# Side-chain changes in a minibinder against a DUF962 protein

The target is a bacterial DUF962 domain-containing protein.

Target sequence: MKATTSRAFRQKHINTYSYADFDNFEDYFLYLHLNQDVLRMHFFGSFVSIPLLPWALWMSCYQHQFWPLVLYLGLYYGCGFSSHFLCDGRVSKTTPDYGPSYFYVINLNFRILAGKMKEYERNYFEKYPHTLWVYDKNLEPPAGVIGGGR

Starting binder: DDEELDEIDNLSDEELDEAIQSYIDDDDDDDDDDDLAFLKFSFIVSIAMIDFLAKNAGYPPSLVRFFKIVILRLAIIGKRGLQ

The predicted pose of the binder on its target:
């Protein structure tokens, strides 16, 4: 039975481990983005929004109109939140540091573009090999996670 | 290799648009790799966004050229890194 519950499984994996299960926020943040569909949606939102940013900043700073900035932030964060909703089941549950998340997404995107993402994930899995099943859809979840209803 | 990236800065607007279209039309490298396919899709949408901003946000031709160069450079770097 290959990943027959793959969508439902991915939709529930975000709740299997909490922030307290990781050494720091960076490791927890990578855990939350191990799902490749989630990661790709974040990349899409970030990459497509690049040309929009100067317009958003110019309108906000010099024209005192903030709606282009809301559009920029909506695209950037909307793609990310939507990916978690569609792939992880709900809008990503609580991180204590939503502000740093903007920059951590930039870090992930930079590693993707530099071809360093697989090395980054490999170093992560050396510390947290028990989470590999979240990344590799061919692996069965641990017995306590079957069904992922938690 | 940086010769390809350096040459981009010297392209005419027509040559830049041709380089962009050539990248879009290159199917051989992307068919079997989901990451490369998604990079190309993101690139295509980004070019469409630049054209939209030129028409509707009043981006001057120099800014349009700047973003086309930036996006093309990032796509080339990303393709190298994903291969």
């Amino acid at each position: 039975m290959k990943a027959t519950t793959s969508r439902a499984f991915r939709q529930k994996h975000i709740n299997t481990y909490s922030y307290a299960d990781f050494d720091n926020f960076e490791d927890y943040f990578l855990y939350l983005h191990l799902n490749q569909d989630v990661l790709r949606m974040h990349f899409f939102g970030s990459f497509v929004s690049i040309p929009l940013l100067p317009w958003a900043l110019w309108m906000s700073c010099y024209q005192h109109q903030f709606w282009p900035l809301v559009l920029y932030l909506g695209l950037y964060y909307g793609c990310g939140f939507s990916s978690h909703f569609l792939c992880d089941g709900r809008v990503s549950k609580t991180t204590p540091d939503y502000g740093p998340s903007y920059f951590y997404v930039i870090n992930l995107n930079f590693r993707i573009l530099a071809g360093k993402m697989k090395e980054y994930e490999r170093n992560y899995f050396e510390k947290y090999p028990h989470t590999l099943w979240v990344y590799d859809k061919n692996l069965e979840p641990p017995a306590g996670v079957i069904g992922g209803g938690r | 290799d940086d010769e390809e990236l350096d040459e981009i800065d010297n392209l005419s607007d027509e040559e830049l648009d041709e380089a962009i279209q050539s990248y879009i039309d290159d199917d051989d490298d992307d068919d079997d790799d989901d990451d490369l396919a998604f990079l190309k899709f993101s690139f295509i949408v980004s070019i469409a966004m630049i054209d939209f901003l030129a028409k509707n946000a009043g981006y001057p031709p120099s800014l349009v050229r700047f973003f086309k160069i930036v996006i093309l450079r990032l796509a080339i770097i990303g393709k190298r890194g994903l291969q």

All structures and changes in binding described here are computed predictions, not measurements.

## Trial 1: Positions 46 and 81

The binder receives two changes, serine 46 to tryptophan and glycine 81 to isoleucine. Ser46, in helix 3, rests against target Phe47 and hydrogen-bonds to its backbone. Gly81, in helix 4, grazes target Leu113, Ala114 and Gly115.

The pair is predicted to be damaging, so the starting binder remains the working design. The variant cannot be placed reliably on the target. Tryptophan may be too large for the serine's space, although the isoleucine could also contribute.

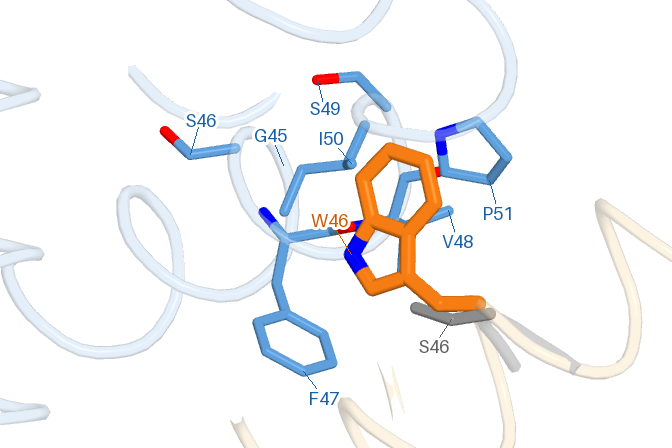
Serine 46 to tryptophan, laid onto the earlier pose near target Phe47, Val48 and Pro51, with the old side chain gray, the new one orange and target residues blue. The close-ups each come from a single predicted structure, whose polar contacts are dashed; the text follows the consensus of the predictions, so the two can differ.

## Trial 2: Positions 43 and 59

This trial changes binder phenylalanine 43 to leucine and tyrosine 59 to isoleucine. The phenylalanine, in helix 3, only brushes target Phe47. Tyr59, in the loop between helices 3 and 4, lies against target Trp55 and hydrogen-bonds to the backbone there and at Pro51.

The variant underperforms in silico and is dropped. Its binding geometry is uncertain. An isoleucine side chain cannot form hydrogen bonds, which makes the loop change the likelier cause.

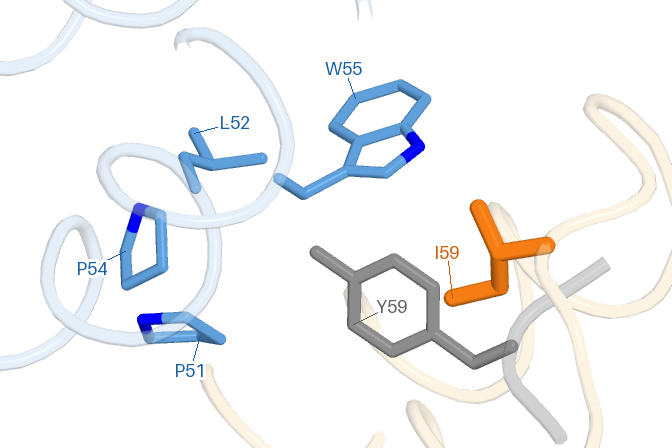
Tyrosine 59 to isoleucine, beside target Pro51, Pro54 and Trp55.

## Trial 3: Positions 53 and 77

Binder leucine 53 changes to arginine, and isoleucine 77 to leucine. Leu53, in helix 3, sits among target Pro51, Leu52 and Trp55, while Ile77, in helix 4, just reaches target Leu113.

Together they are predicted to be severely damaging, and neither is kept. No dependable pose emerges. Arginine brings a charge to a nonpolar patch, probably a greater disturbance than exchanging two similar side chains at a marginal contact.

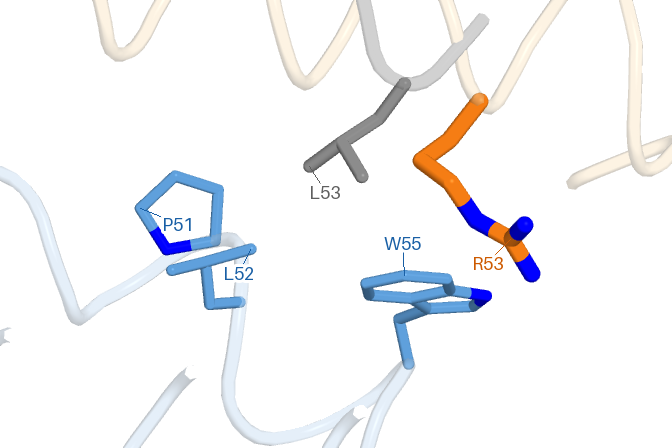
Leucine 53 to arginine, with target Pro51, Leu52 and Trp55.

## Trial 4: Positions 57 and 59

Both changes fall in the binder's loop: alanine 57 to histidine and tyrosine 59 to methionine. Each original residue touches target Trp55, and Tyr59 also hydrogen-bonds to the target backbone at Pro51 and Trp55.

In silico, this variant underperforms the working design, which stands. With no trustworthy pose, the cause is open: methionine lacks the tyrosine's hydroxyl, and histidine may crowd the target's tryptophan.

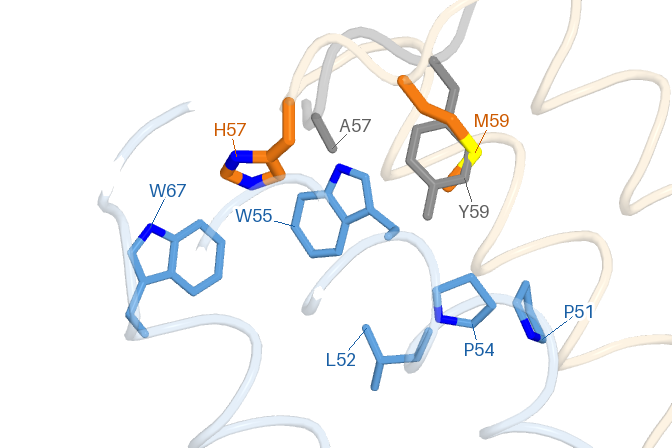
Tyrosine 59 to methionine and alanine 57 to histidine, near target Pro51, Pro54 and Trp55.

## Trial 5: Position 42

Serine 42 changes to tryptophan in the binder's helix 3, where the serine lies against target Phe47.

The change is predicted to be highly damaging and is discarded. The modelled complex is too uncertain to yield contacts, but a site that accommodates serine plausibly has no room for a double ring. A hydrophobic neighbor does not by itself call for a large hydrophobic side chain.

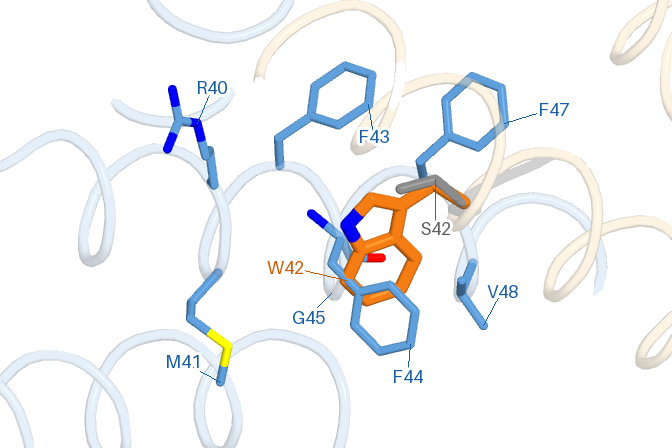
Serine 42 to tryptophan, laid onto the earlier pose among target Phe43, Phe44 and Phe47.

## Trial 6: Positions 38 and 67

Here the binder's changes are phenylalanine 38 to tyrosine and phenylalanine 67 to lysine. Phe38, in helix 3, contacts target Arg40 and Phe44. Phe67, in helix 4, covers target Ile50, Pro51 and Pro54.

The combination underperforms in silico and is set aside. It has no reliable placement. Burying lysine's charge against nonpolar residues is likely to be costly, and the added hydroxyl at position 38 may be too.

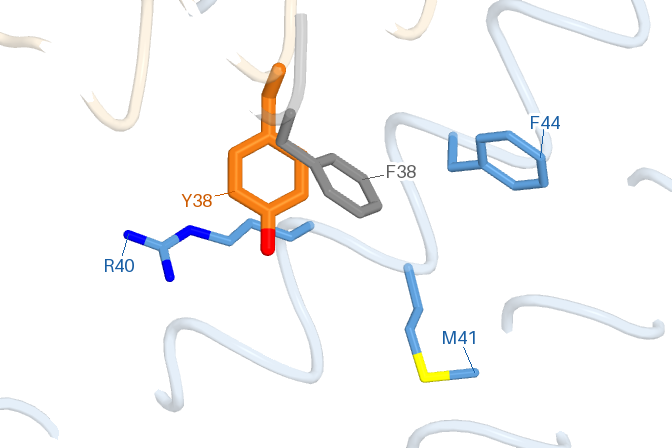
Phenylalanine 38 to tyrosine, next to target Arg40, Met41 and Phe44.

## Trial 7: Position 67

Binder phenylalanine 67 changes to methionine, replacing the ring that meets target Ile50, Pro51 and Pro54.

This is predicted to be strongly advantageous, and the variant becomes the working design. Met67 itself keeps only the contact with target Ile50, but binder Met49 now reaches target Leu52, and binder Leu63 reaches target Pro54. A flexible side chain that is still nonpolar may let both helices settle more comfortably, so the benefit can appear away from the changed residue.

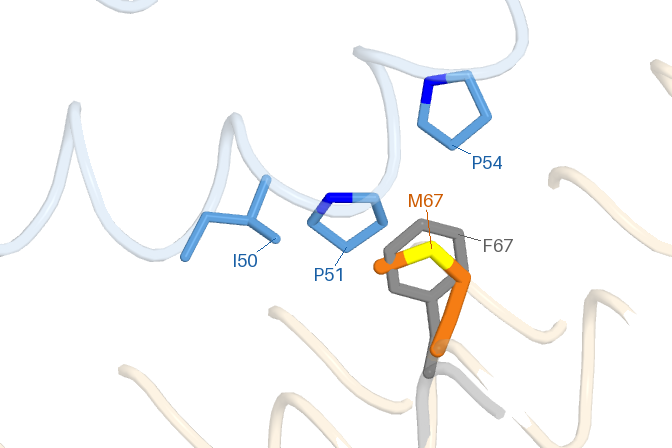
Phenylalanine 67 to methionine, facing target Ile50, Pro51 and Pro54.

## Trial 8: Position 35

Aspartate 35 changes to alanine in helix 3. In the working design, Asp35 forms a salt bridge with target Arg40 and a hydrogen bond with target Gln36.

The variant underperforms by a wide margin in silico, so aspartate stays. Ala35 makes only glancing contact with Arg40. Because the change comes alone, it is good evidence that the carboxylate's polar interactions matter to predicted binding.

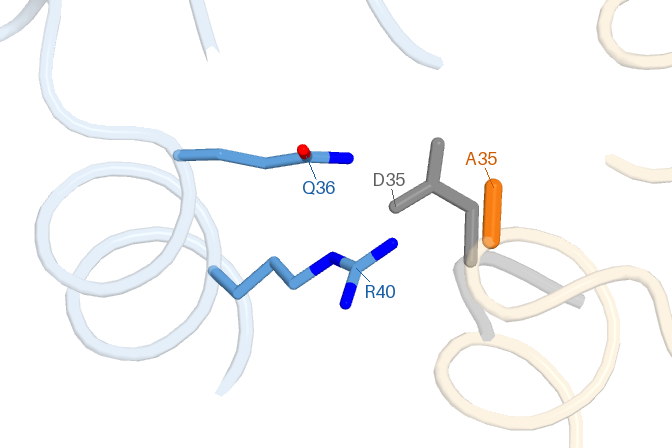
Aspartate 35 to alanine, with target Gln36 and Arg40.

## Trial 9: Positions 41 and 63

This trial changes binder phenylalanine 41 to tyrosine and leucine 63 to isoleucine. Phe41, in helix 3, leans on target Phe44, and Leu63, in helix 4, on target Pro54.

The pair is predicted to be very damaging and is not carried forward. Tyr41 only skims Phe44, and Ile63 has no consistent target contact. An extra hydroxyl and a shifted branch point each appear to spoil a close nonpolar fit, though their shares cannot be separated.

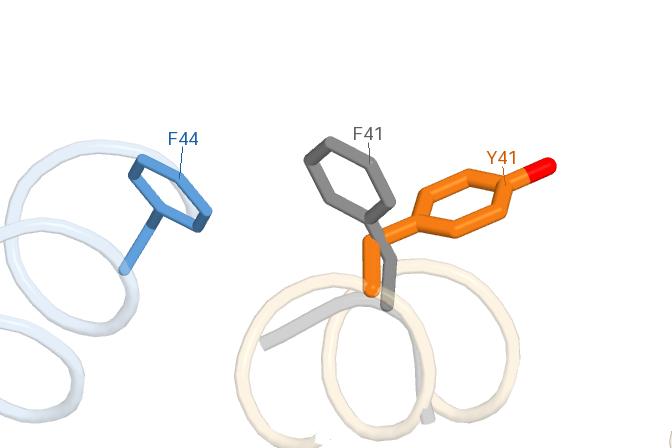
Phenylalanine 41 to tyrosine, beside target Phe44.

## Trial 10: Position 78

Glycine 78 changes to threonine in the binder's helix 4. The glycine makes only faint contact with target Leu113.

The variant outperforms the working design in silico and replaces it. Thr78 meets target Phe43 and hydrogen-bonds to the backbone of target Leu113. Binder Ser42, Tyr59 and Ile77 gain contacts with target Phe43, Pro54 and Ala114, respectively, while binder Leu74 leaves target Phe47. Threonine probably suits the site because it offers both a methyl group for the ring and a hydroxyl for the backbone.

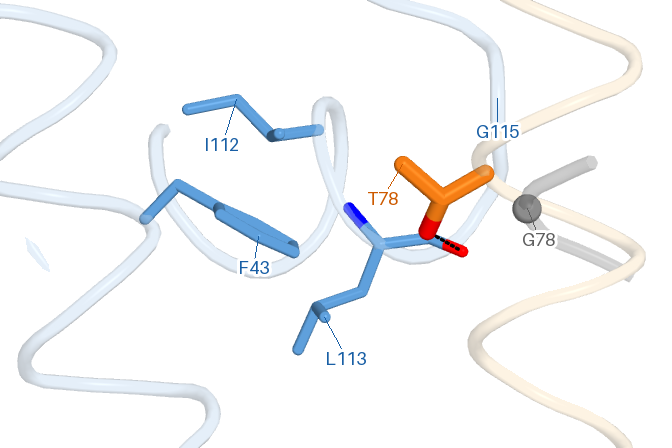
Glycine 78 to threonine, near target Phe43, Ile112 and Leu113.

## Trial 11: Position 46

Binder serine 46 changes to arginine. In the working design, this helix 3 serine still rests against target Phe47.

Arginine is predicted to be severely damaging, and serine is retained. The variant has no credible pose. Tryptophan, tried here within a pair, differs chemically from arginine but shares its bulk, so limited space is the simplest reading of both results.

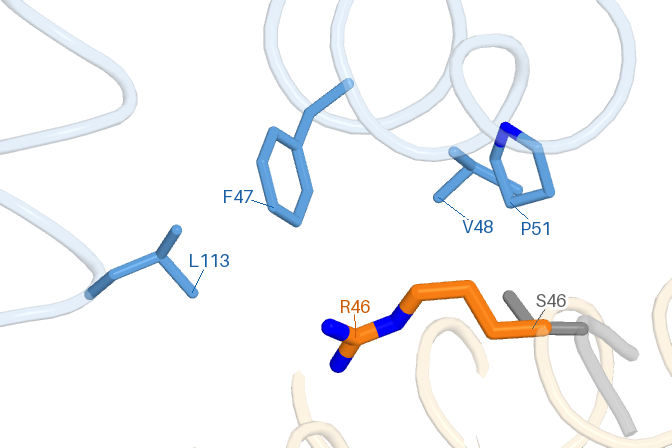
Serine 46 to arginine, with target Phe47, Val48, Pro51 and Leu113.

## Trial 12: Positions 38 and 50

The binder's helix 3 takes two changes, phenylalanine 38 to tyrosine and isoleucine 50 to phenylalanine. Phe38 touches target Arg40, Phe43 and Phe44, and the isoleucine touches target Pro51.

In silico the variant greatly underperforms, and both changes are dropped. Tyr38 keeps Arg40 and Phe43 but loses Phe44, while Phe50 still meets Pro51. New contacts appear, including a salt bridge from binder Asp35 to target Lys118, yet binder Leu63 and Met67 lose target Pro54, and binder Ile71 loses target Phe47. Added bulk on helix 3 may be levering helix 4 away.

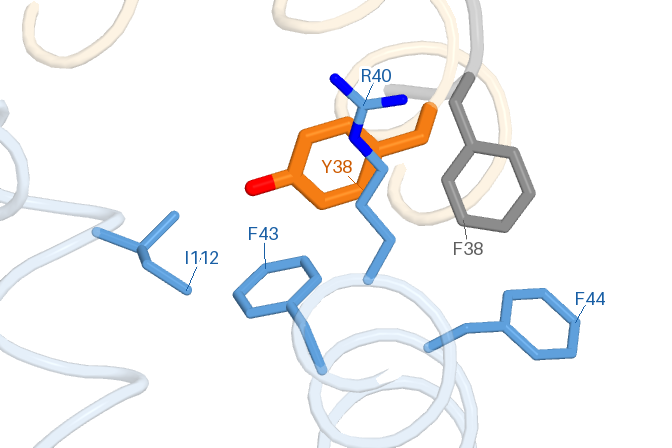
Phenylalanine 38 to tyrosine, among target Arg40, Phe43 and Phe44.

## Trial 13: Positions 45 and 59

Binder valine 45 changes to phenylalanine, and tyrosine 59 to threonine. Val45, in helix 3, contacts target Phe44 and Val48. The loop's Tyr59 lies against target Pro54 and Trp55 and hydrogen-bonds to the target backbone at Pro51 and Trp55.

The pair is predicted to be advantageous, and both changes enter the working design. Phe45 keeps the valine's partners, while Thr59 touches and hydrogen-bonds to Trp55. Binder Leu39, Met49 and Pro60 gain target Phe47, Val48 and Trp58, respectively, whereas binder Ser42, Ser46 and Met49 lose target Phe43, Phe47 and Pro51. The ring may fill its site better, and threonine may preserve a polar anchor, but neither can be credited alone.

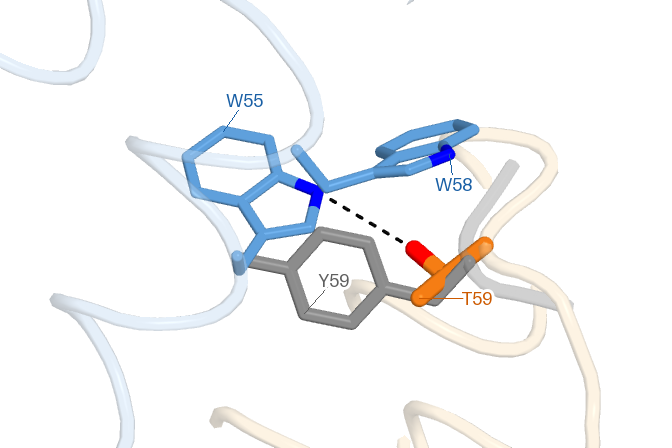
Tyrosine 59 to threonine near target Trp55 and Trp58, with the old binder laid onto the new pose.

## Trial 14: Position 38

Phenylalanine 38 changes to valine in the binder's helix 3, where the ring contacts target Arg40, Phe43 and Phe44.

Valine is predicted to be tolerated, with no clear gain, so the working design keeps phenylalanine. Val38 holds target Arg40 and Phe43 but not Phe44. Binder Asp34 gains contact with Arg40, and binder Asp35 loses its hydrogen bond to target Gln36. Nonpolar contact seems sufficient here, even without an aromatic ring.

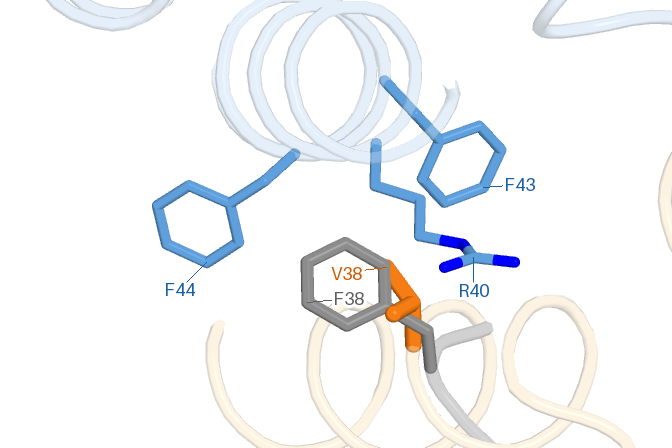
Phenylalanine 38 to valine, with target Arg40, Phe43 and Phe44.

## Trial 15: Positions 41 and 78

The binder's changes are phenylalanine 41 to tyrosine and threonine 78 to glycine. Phe41 rests on target Phe44. Thr78 touches target Phe43 and Leu113 and hydrogen-bonds to the latter's backbone.

This variant underperforms heavily in silico and is discarded. Tyr41 has no lasting target contact, Gly78 only brushes Leu113, and other losses include binder Leu74's contact with that same leucine. Undoing the gain of trial 10 probably explains part of the drop, and tyrosine again engages Phe44 poorly.

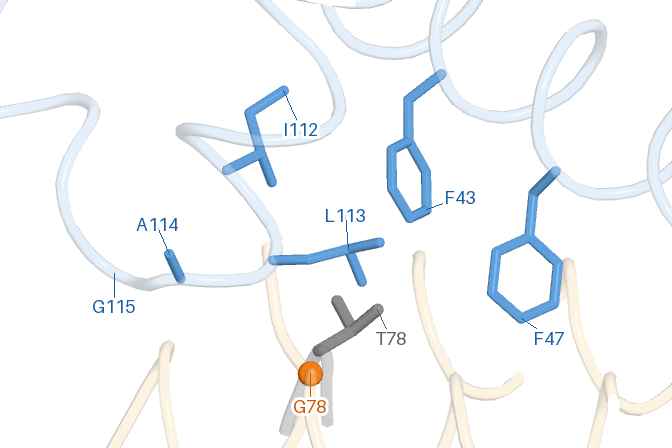
Threonine 78 to glycine, near target Phe43, Phe47 and Leu113.

## Trial 16: Positions 53 and 71

Binder leucine 53 changes to isoleucine, and isoleucine 71 to tyrosine. Leu53 now contacts target Trp55, while Ile71, in helix 4, touches target Phe47 and Pro51.

The combination is predicted to be highly damaging, leaving the working design as it is. Ile53 still meets Trp55. Tyr71 keeps both partners and adds target Val48, including a hydrogen bond to its backbone. Helix 4 gains other contacts, but binder Asp35, Ile50 and Ala57 lose target Gln36, Pro51 and Trp55, respectively. The binder may be shifting to accommodate the changes, at a cost the new contacts do not repay.

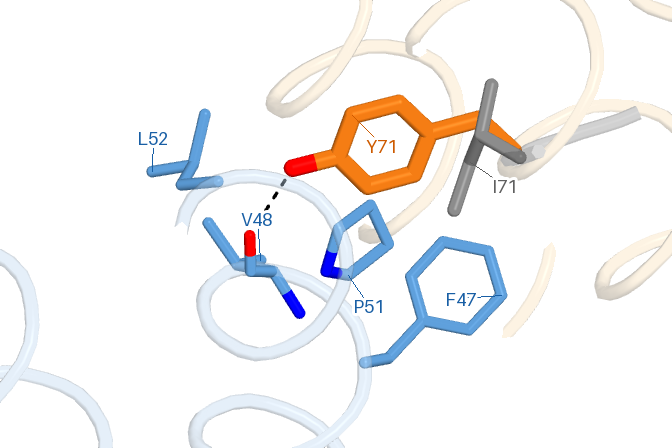
Isoleucine 71 to tyrosine, beside target Phe47, Val48 and Pro51.

## Trial 17: Position 53

Leucine 53 changes to methionine in the binder's helix 3, where the leucine lies against target Trp55.

The variant underperforms in silico, so leucine stays. Met53 touches the same tryptophan, and the contacts do not explain the difference. Leucine's compact, branched shape may simply fit the ring better.

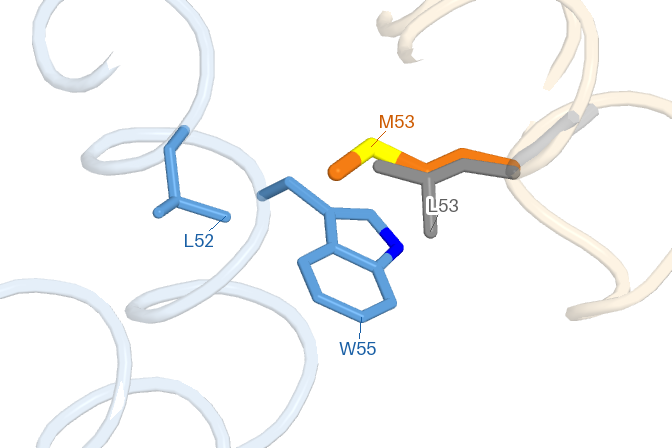
Leucine 53 to methionine, with target Leu52 and Trp55.

## Trial 18: Position 45

Binder phenylalanine 45 changes to methionine. The ring spans target Phe44 and Val48.

Methionine is predicted to be damaging and is not adopted. Met45 keeps Phe44 but loses Val48, and binder Asp35 loses its hydrogen bond to target Gln36. Valine and phenylalanine both reach the two target residues, suggesting that shape matters here. The exchange that helped at position 67 does not transfer to this site.

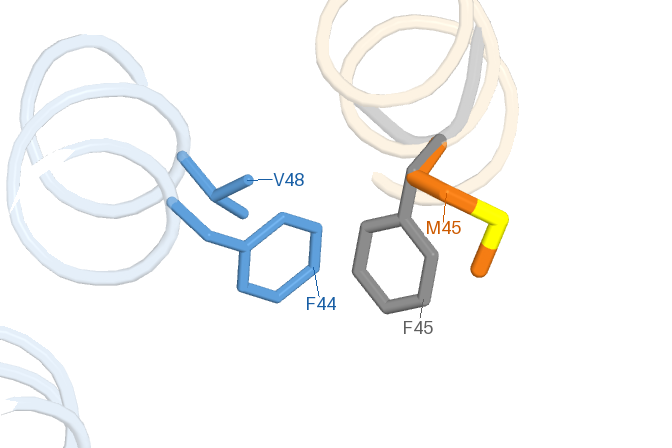
Phenylalanine 45 to methionine, facing target Phe44 and Val48.

## Trial 19: Position 43

Binder phenylalanine 43 changes to leucine. In the working design, this helix 3 ring rests against target Phe47.

The change is predicted to be tolerated, performing about equally, and the working design is unchanged. Leu43 only grazes Phe47, and binder Ile50 loses target Pro51. The ring seems dispensable, which points to position 59 as the problem in trial 2, although the surrounding design differs.

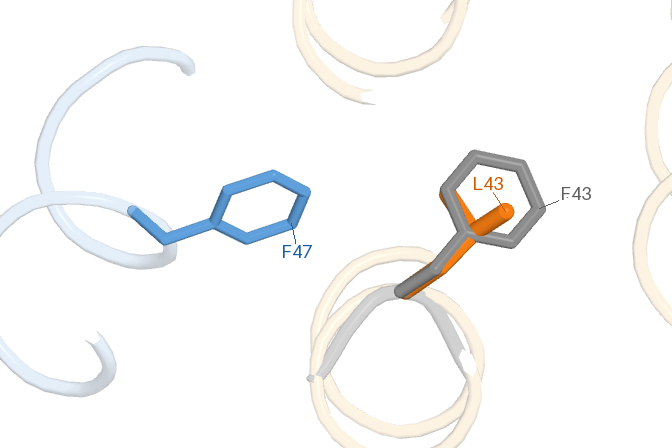
Binder phenylalanine 43 to leucine, beside target Phe47.

## The resulting design and what the target favors

The best design overall comes from trial 13. It carries valine 45 to phenylalanine, tyrosine 59 to threonine, phenylalanine 67 to methionine and glycine 78 to threonine. It far outperforms the starting binder in silico, and its interface is predicted with confidence.

Final binder: DDEELDEIDNLSDEELDEAIQSYIDDDDDDDDDDDLAFLKFSFIFSIAMIDFLAKNAGTPPSLVRFMKIVILRLAIITKRGLQ

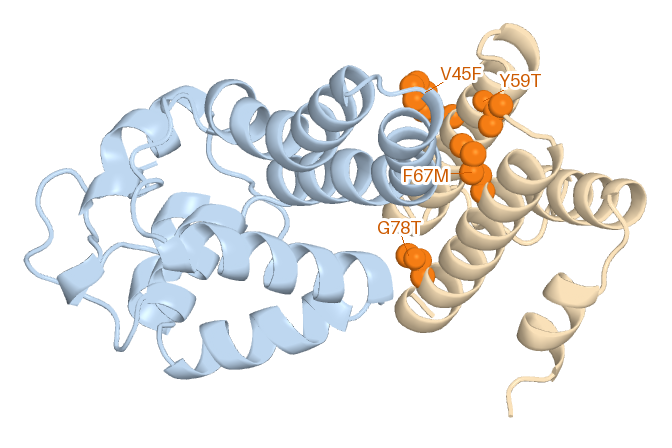
The final complex, with the target pale blue, the binder pale orange and side chains that differ from the start as orange spheres.

The predictions favor a closely fitted nonpolar face built from two helices. In helix 3, that means phenylalanines at 41 and 45 against target Phe44, with Phe45 also covering target Val48, and leucine at 53 against target Trp55. In helix 4, flexible Met67 ends up on target Pro51 and Trp55, Leu63 on target Pro54 and Trp58, and Ile71 and Leu74 on target Phe47. Binder positions 38 and 43 accept smaller nonpolar residues.

They also favor polar anchors around that face: aspartate at 35 for target Arg40 and Gln36, threonine at 78 for the backbone of target Leu113 and, less certainly, a hydroxyl-bearing residue at 59 for target Trp55.

The predictions argue against bulky replacements for the binder's serines at 42 and 46, and against methionine at 45 or 53. On the evidence of paired changes only, they also disfavor positive charge at 53 or 67 and tyrosine at 38, 41 or 71.